# A nanobody against a cyanobacterial PqqD family protein

The surface this nanobody covers combines strands, whose backbone offers hydrogen bonds, with a largely hydrophobic patch formed by helices. It belongs to an HPr-rel-A system PqqD family protein from Cyanophyceae.

Target sequence: MSPLSSLTISNDGFAFNVTTGESYTLNRCAQMVLHRLRSSETQEQIVQAIASEFGMAQGIVERDVADFFQQLHRLGFAGANS

Starting nanobody: EVQLVESGGGVVQPGGSLRLSCAASGFTDSSYSMYWYRQAAGIERELIAYIDNYGGTHYVDSVKGRFTISRDNSENTMYLQMNSLRAEDTGLYYCARPIRPGLFEIYPLRALAHWGQGTLVTVSS

Backbone model:
């Protein structure tokens, strides 16, 4: 498992795991979530921020954030909420 | 069922232009990211550009400023406009899309997804 801090995120929509050498593409919303996690925001704070910024129902965002954290865990990142 | 069909490849001289198309058959909307890869002989397939599910466009440095990706959601078609072509741009060009699109997307560059069969671009003098 790699810590999330091992991702270097560029403004171009790419990320690099310095521990494994793997590279990733990220959409805009994924970049925002990862930035907020690295700023020590809780899952609830992240959900509220996303829902507010995009005008989305909080329950929909909660489900999608949970799915994203599961995907991070499947990719081998520790520290994602599960 | 979703299929991806690349077209628009051909033979062109250095400095020339081509426009590639990637048609997605089946009903999709603009919520899917789509990707262009290329593969030259003897090397691994490399990502060159993608358009994310929010319409943001992204390019690797070797094509930045020369290639422009776009998407026509009404036709489920993605385009790659290639200008100022060079010999090193020769290769088989593939389009791809992720298996699991969503609001938050993270994909390894080397992960397999739905792929087309490719369209050949040859840049020769």
């Amino acid at each position: 498992m790699s810590p999330l801090s091992s991702l270097t995120i560029s403004n171009d929509g790419f990320a690099f795991n310095v521990t494994t050498g793997e590279s990733y593409t990220l959409n805009r919303c994924a970049q925002m979530v990862l930035h907020r996690l690295r700023s020590s925001e809780t899952q609830e704070q992240i959900v509220q921020a996303i829902a507010s910024e995009f005008g989305m129902a909080q329950g929909i965002v909660e489900r999608d954030v949970a799915d994203f954290f599961q995907q991070l865990h499947r990719l081998g990142f520790a520290g994602a909420n599960s | 069922e979703v299929q991806l069909v690349e077209s628009g490849g051909g033979v062109v001289q250095p400095g020339g232009s081509l426009r590639l198309s990637c048609a997605a058959s089946g009903f999709t909307d603009s919520s899917y990211s789509m990707y262009w890869y290329r593969q030259a002989a003897g090397i691994e397939r490399e990502l060159i550009a993608y358009i994310d599910n929010y319409g943001g466009t992204h390019y690797v440095d070797s094509v930045k400023g020369r290639f422009t990706i776009s998407r026509d959601n009404s036709e489920n078609t993605m385009y790659l406009q290639m200008n100022s072509l060079r010999a090193e741009d020769t290769g088989l060009y593939y389009c791809a899309r992720p298996i699991r699109p969503g609001l938050f997307e993270i994909y390894p560059l080397r992960a397999l997804a739905h792929w087309g069969q490719g369209t050949l671009v040859t840049v020769s003098s």

Numbering is sequential along each chain, with no antibody scheme. The binder's CDR3 pairs with the target strand at S23 and T25 and reaches the helices, while CDR2 lies across target D12 to F14 and T25 to C29. Both loops meet at target N27.

All structures here are predicted, and every verdict on binding is computed from their interfaces rather than measured. Each mutant is built on and compared with the baseline, the best design so far.

## CDR2 and CDR3 around the target's strands

What does N53D do in CDR2? Predicted affinity is lower. Binder N53 hydrogen-bonds to target N27, and the mutant cannot be placed reliably. Aspartate has nearly the same shape but is charged and cannot donate a hydrogen bond, so the neutral amide probably matters.

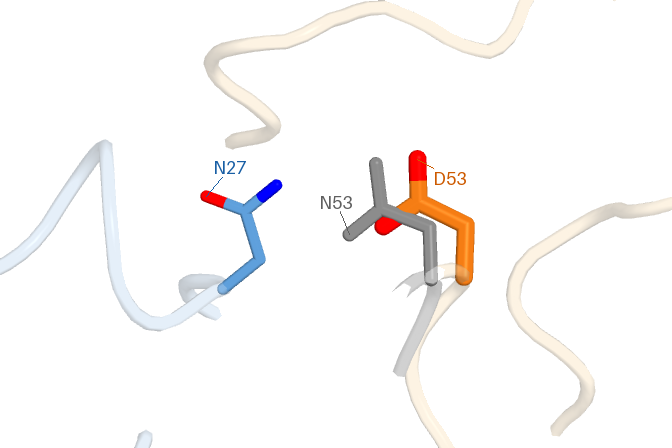
N53D beside target N27, with the old side chain in gray, the new one in orange and the target in blue. Only one of the repeated predictions is pictured each time, with dashes for its possible hydrogen bonds; the discussion ignores those that don't recur across predictions.

How does N53F fare at the same position? The modelled interface deteriorates sharply, leaving no dependable bound arrangement. A phenyl ring cannot reproduce the hydrogen bond to target N27, and its bulk may explain why it costs more than aspartate.

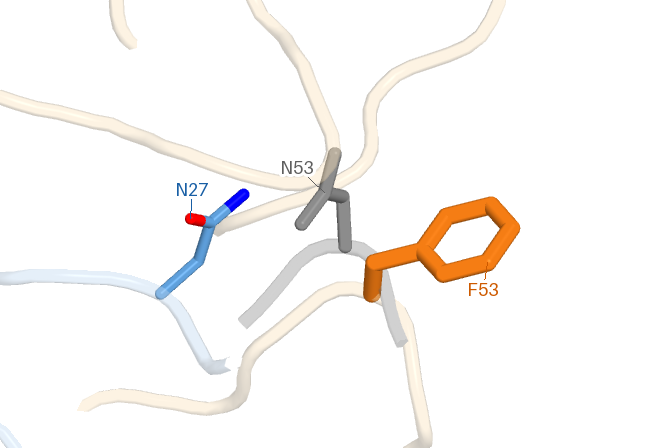
N53F near target N27, with the mutant laid onto the baseline's pose.

What follows from I106Y in CDR3? Predicted binding is reduced. Binder I106 nestles among target Y24, L26, F68, L72 and L75, where strand meets helix. The mutant's placement is uncertain, but tyrosine is plausibly too long or too polar at its tip for this hydrophobic pocket.

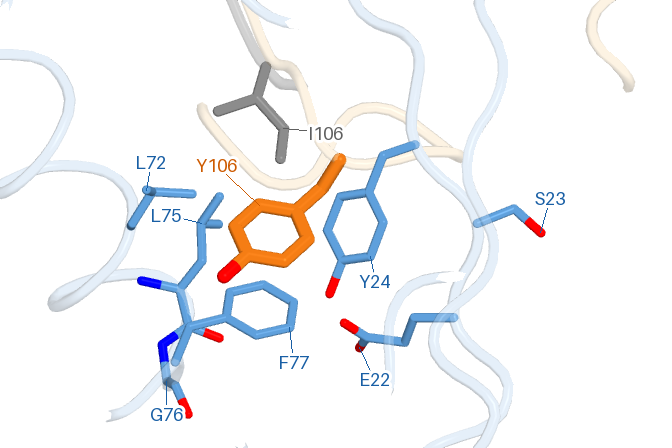
I106Y superimposed on the baseline's pose, near target Y24, L72, L75 and F77.

Suppose CDR2 takes D52M: what happens? Predicted affinity is much lower. The short binder D52 rests against target N27, and no trustworthy complex emerges with methionine. A long, nonpolar chain may fit poorly beside that amide.

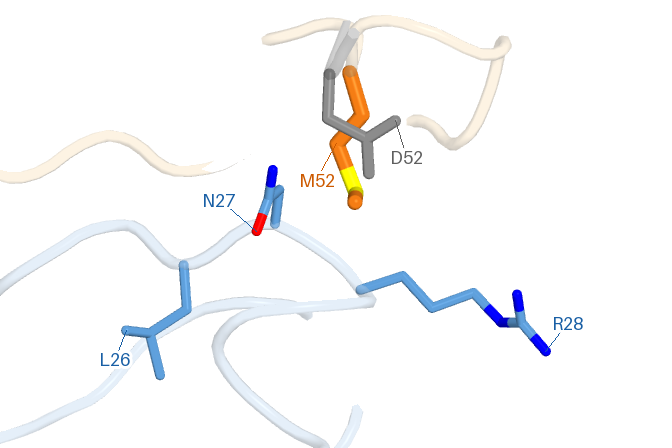
D52M laid onto the baseline's pose, with target L26, N27 and R28.

What is the effect of H58F, further along CDR2? Predicted binding is greatly reduced. Binder H58 lies against target D12, G13 and F14 and hydrogen-bonds to the D12 backbone. Phenylalanine keeps a flat ring but lacks the nitrogens for that bond, a likely reason why the mutant has no convincing position on the target.

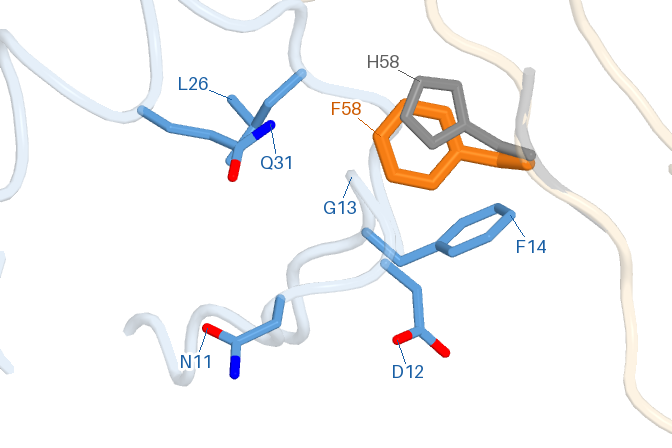
H58F overlaid on the baseline's pose, near target D12, G13 and F14.

How do H58Y in CDR2 and E105N in CDR3 behave together? The modelled interface deteriorates severely, and its geometry becomes unreliable. Tyrosine carries its polar group farther out than histidine and may miss the backbone of target D12. Binder E105 leans on target N27 and bonds to it through the main chain, an arrangement asparagine could disturb. Either change might be responsible.

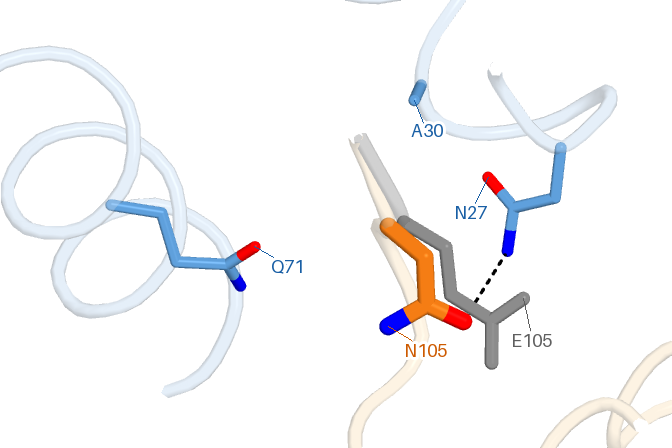
E105N with target N27, A30 and Q71.

What about D52G with Y54L, both in CDR2? Predicted affinity is far lower, with no well-defined complex. In the baseline both positions touch target N27, and binder Y54 also covers target R28 and C29. Glycine may loosen the loop while leucine gives up a broad aromatic face, but their effects cannot be separated.

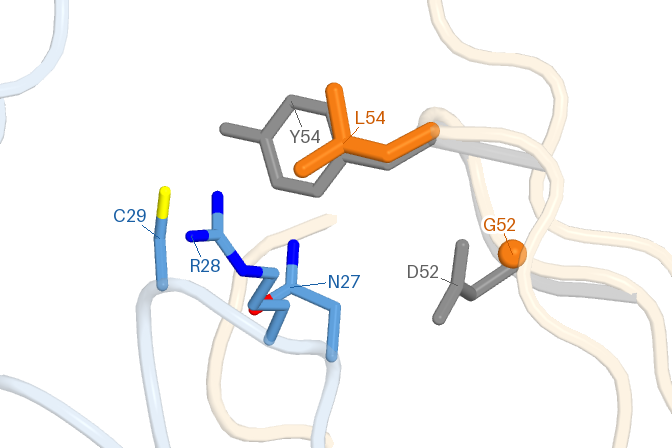
Y54L and D52G laid onto the baseline's pose, beside target N27, R28 and C29.

## Side chains facing the helices

Where does I106L leave the design? Predicted binding is essentially unchanged, and the baseline keeps isoleucine. Leucine still touches target Y24, L26, F68 and L75, loses L72, and adds a main-chain hydrogen bond to target Q71. The pocket appears to accept an aliphatic residue of the same size more readily than tyrosine.

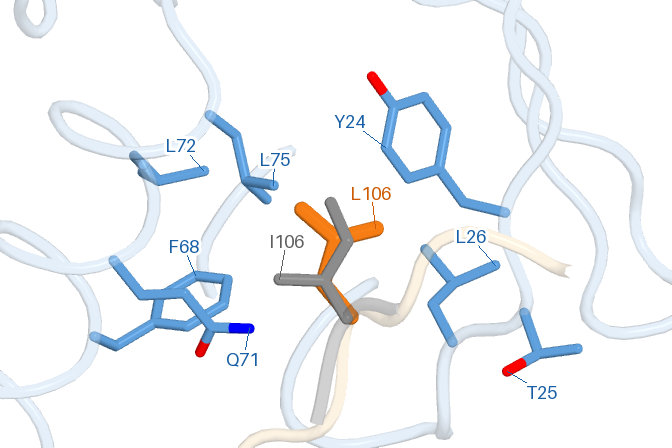
I106L among target Y24, L26, F68, Q71, L72 and L75.

And the converse swap in CDR3, L103I? Predicted affinity stays about level, so leucine remains. Both residues contact target C29, M56 and D64, and both bond through their backbone to target N27. Where the side chain branches seems to matter little.

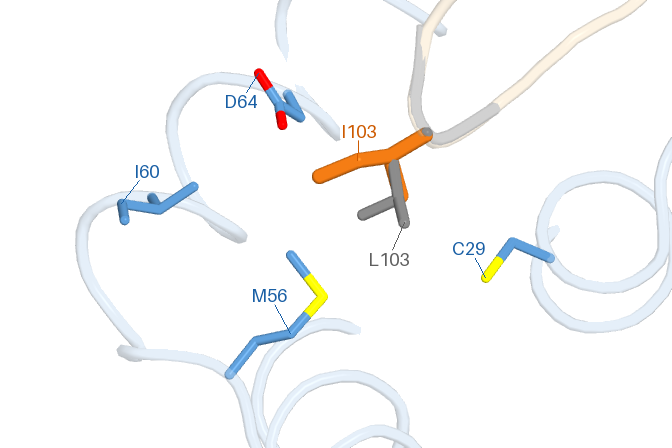
L103I with target C29, M56, I60 and D64.

What comes of Y54F in the binder's CDR2? The modelled interface improves, and this mutant becomes the baseline. The ring stays against target R28 and C29 and, in this model, trades its contact with target N27 for one with the target's own F54. Removing the hydroxyl probably lets it settle against that nonpolar helix residue.

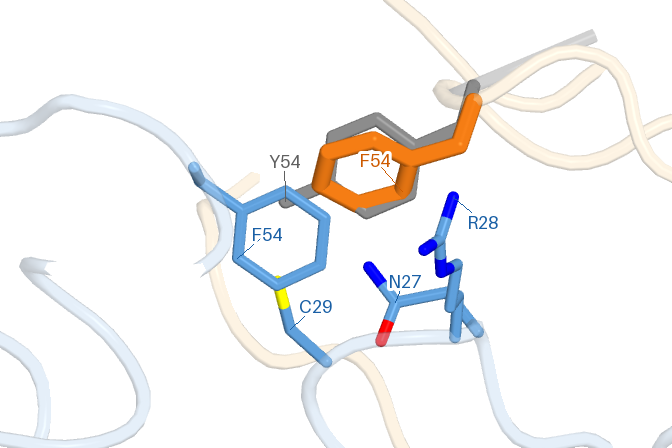
Binder Y54F with target N27, R28, C29 and F54.

## The loops at target N27 and D12

How does the design respond to E105S in CDR3? Predicted binding is strongly reduced. Binder E105 hydrogen-bonds to target N27 through backbone atoms that serine also has, yet the mutant cannot be positioned with confidence. The glutamate side chain therefore seems important, perhaps for its contact with target N27 or for shaping the loop. This also makes E105N a plausible contributor to the earlier loss.

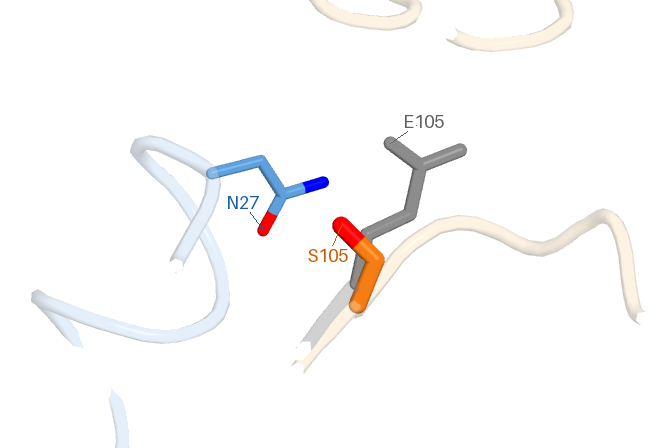
E105S beside target N27.

What happens when CDR2 carries both D52R and H58D? Predicted affinity drops steeply, and no credible complex results. Arginine puts a long, positive chain where a short acid met target N27. Aspartate at binder position 58 removes the ring lying on target F14 and could repel target D12. Both are reasonable suspects, and neither is isolated.

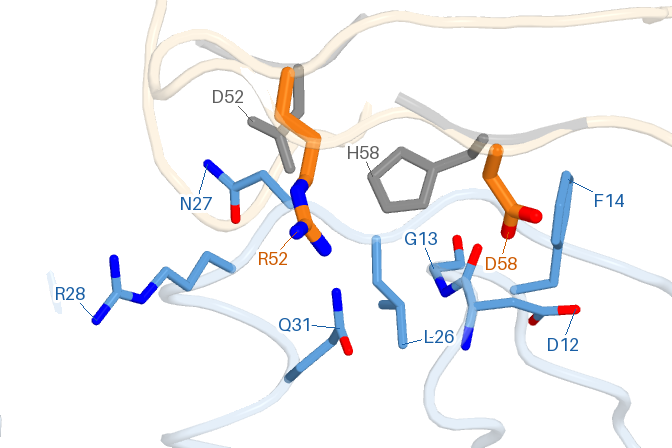
H58D and D52R overlaid on the baseline's pose, with target D12, G13, F14, N27 and R28.

What does Y50G do at the start of CDR2? The modelled interface deteriorates. Binder Y50 lies over target F14 and T25 and hydrogen-bonds to the backbone of target G13 and L26, whereas glycine makes no lasting contact. Elsewhere, binder L109 gains a contact with target T25 and binder R110 forms a salt bridge with target E22, but these apparently fail to replace the tyrosine.

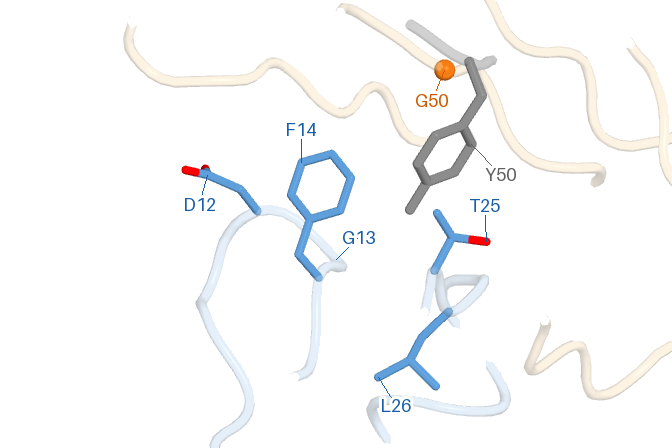
Y50G with target D12, G13, F14, T25 and L26.

## The rim and beyond

How does G56D, in CDR2, compare with the baseline? Predicted affinity is higher, and the change is carried forward. Binder G56 has no persistent partner on the target, while aspartate forms a salt bridge with target R28. The gain probably comes from pairing with this positive charge at the rim.

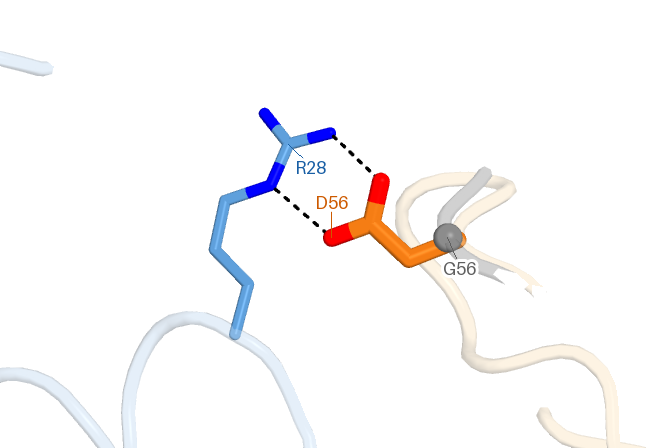
G56D beside target R28.

What results from D29I in CDR1 together with A113G in CDR3? Predicted binding is improved, and both changes join the baseline. Neither position touches the target consistently, before or after, so the contacts do not explain the result. An indirect effect on loop shape is possible, but neither change can be credited alone.

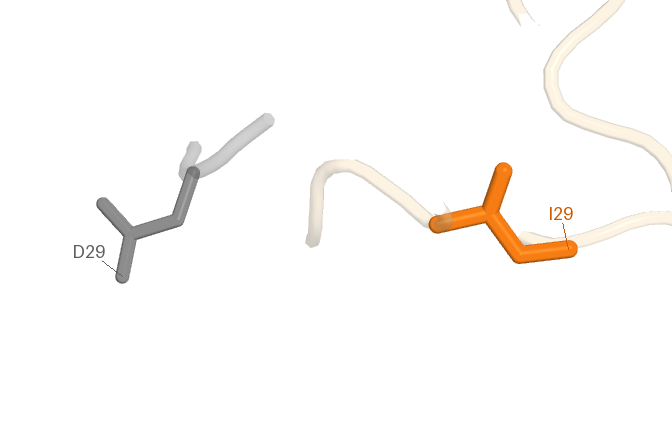
D29I, with the previous binder laid onto the new pose and no target residue near enough to draw.

## Across the strand and helix surfaces

What do H58W in CDR2 and L103R in CDR3 produce? Predicted affinity is lower, so the baseline stands. Tryptophan hydrogen-bonds to target D12 and touches target F14, but loses histidine's contact with target G13. Arginine keeps the main-chain bond to target N27 and the contact with target M56, and forms a salt bridge with target D64, but leaves target C29. The new charge pair may not repay the lost packing, although each change's share is unknown.

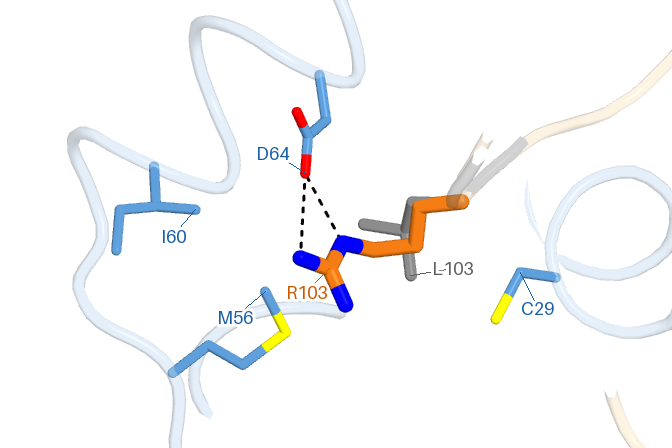
L103R with target C29, M56, I60 and D64.

How does the binder fare with Y50I and F54N in CDR2? The modelled interface deteriorates drastically, and the binder's placement becomes uncertain. Isoleucine cannot make tyrosine's hydrogen bonds to target G13 and L26. Asparagine removes a ring that, in this baseline, touches target N27, R28, C29 and F54. Losing either aromatic residue could contribute, and the pair is not kept.

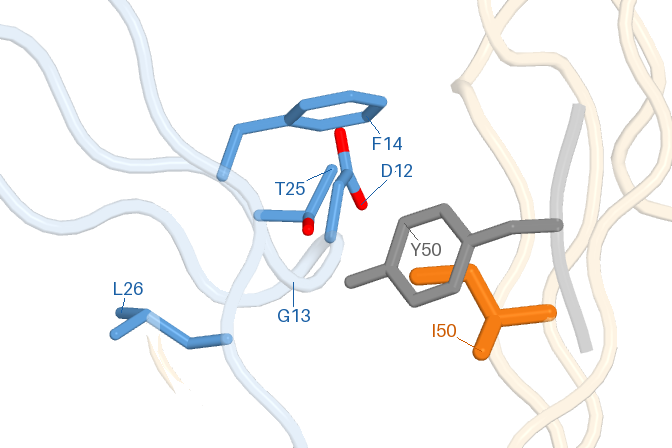
Binder Y50I with target D12, G13, F14, T25 and L26.

## The whole interface

The best design overall carries D29I, Y54F, G56D and A113G. Its interface is modelled with confidence, and its predicted binding is greatly improved over the start.

Final sequence: EVQLVESGGGVVQPGGSLRLSCAASGFTISSYSMYWYRQAAGIERELIAYIDNFGDTHYVDSVKGRFTISRDNSENTMYLQMNSLRAEDTGLYYCARPIRPGLFEIYPLRALGHWGQGTLVTVSS

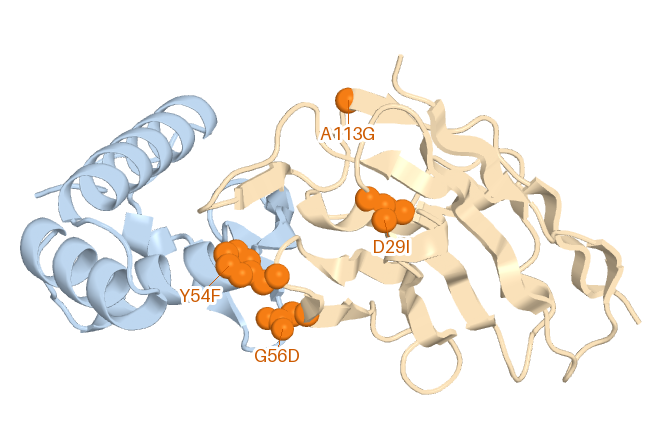
The final complex, with the target in pale blue, the binder in pale orange and side chains that differ from the start as orange spheres.

The predictions favor a CDR3 that pairs its backbone with target S23, T25 and N27, through binder L109, Y107 and E105, while presenting hydrophobic side chains to the helices. Binder F104 sits among target C29, A30, V33, I50, V65 and F68, though no mutant tests it. Binder positions 103 and 106 accept either leucine or isoleucine, and position 105 does best with glutamate.

In CDR2, the predictions favor Y50 and H58, rings that both cover target F14 and hydrogen-bond to the target's backbone. They also favor the short, polar D52 and N53 beside target N27, phenylalanine at binder position 54 against the helices, and aspartate at binder position 56 opposite target R28. Binder Y35, L47 and K64 add untested contacts with target T25, F14 and D12, respectively.

The changes to avoid, by these predictions, are large nonpolar residues at binder positions 52 and 53, an acid at 53, tyrosine at 106, a shortened side chain at 105, and loss of the hydrogen-bonding rings at 50 and 58.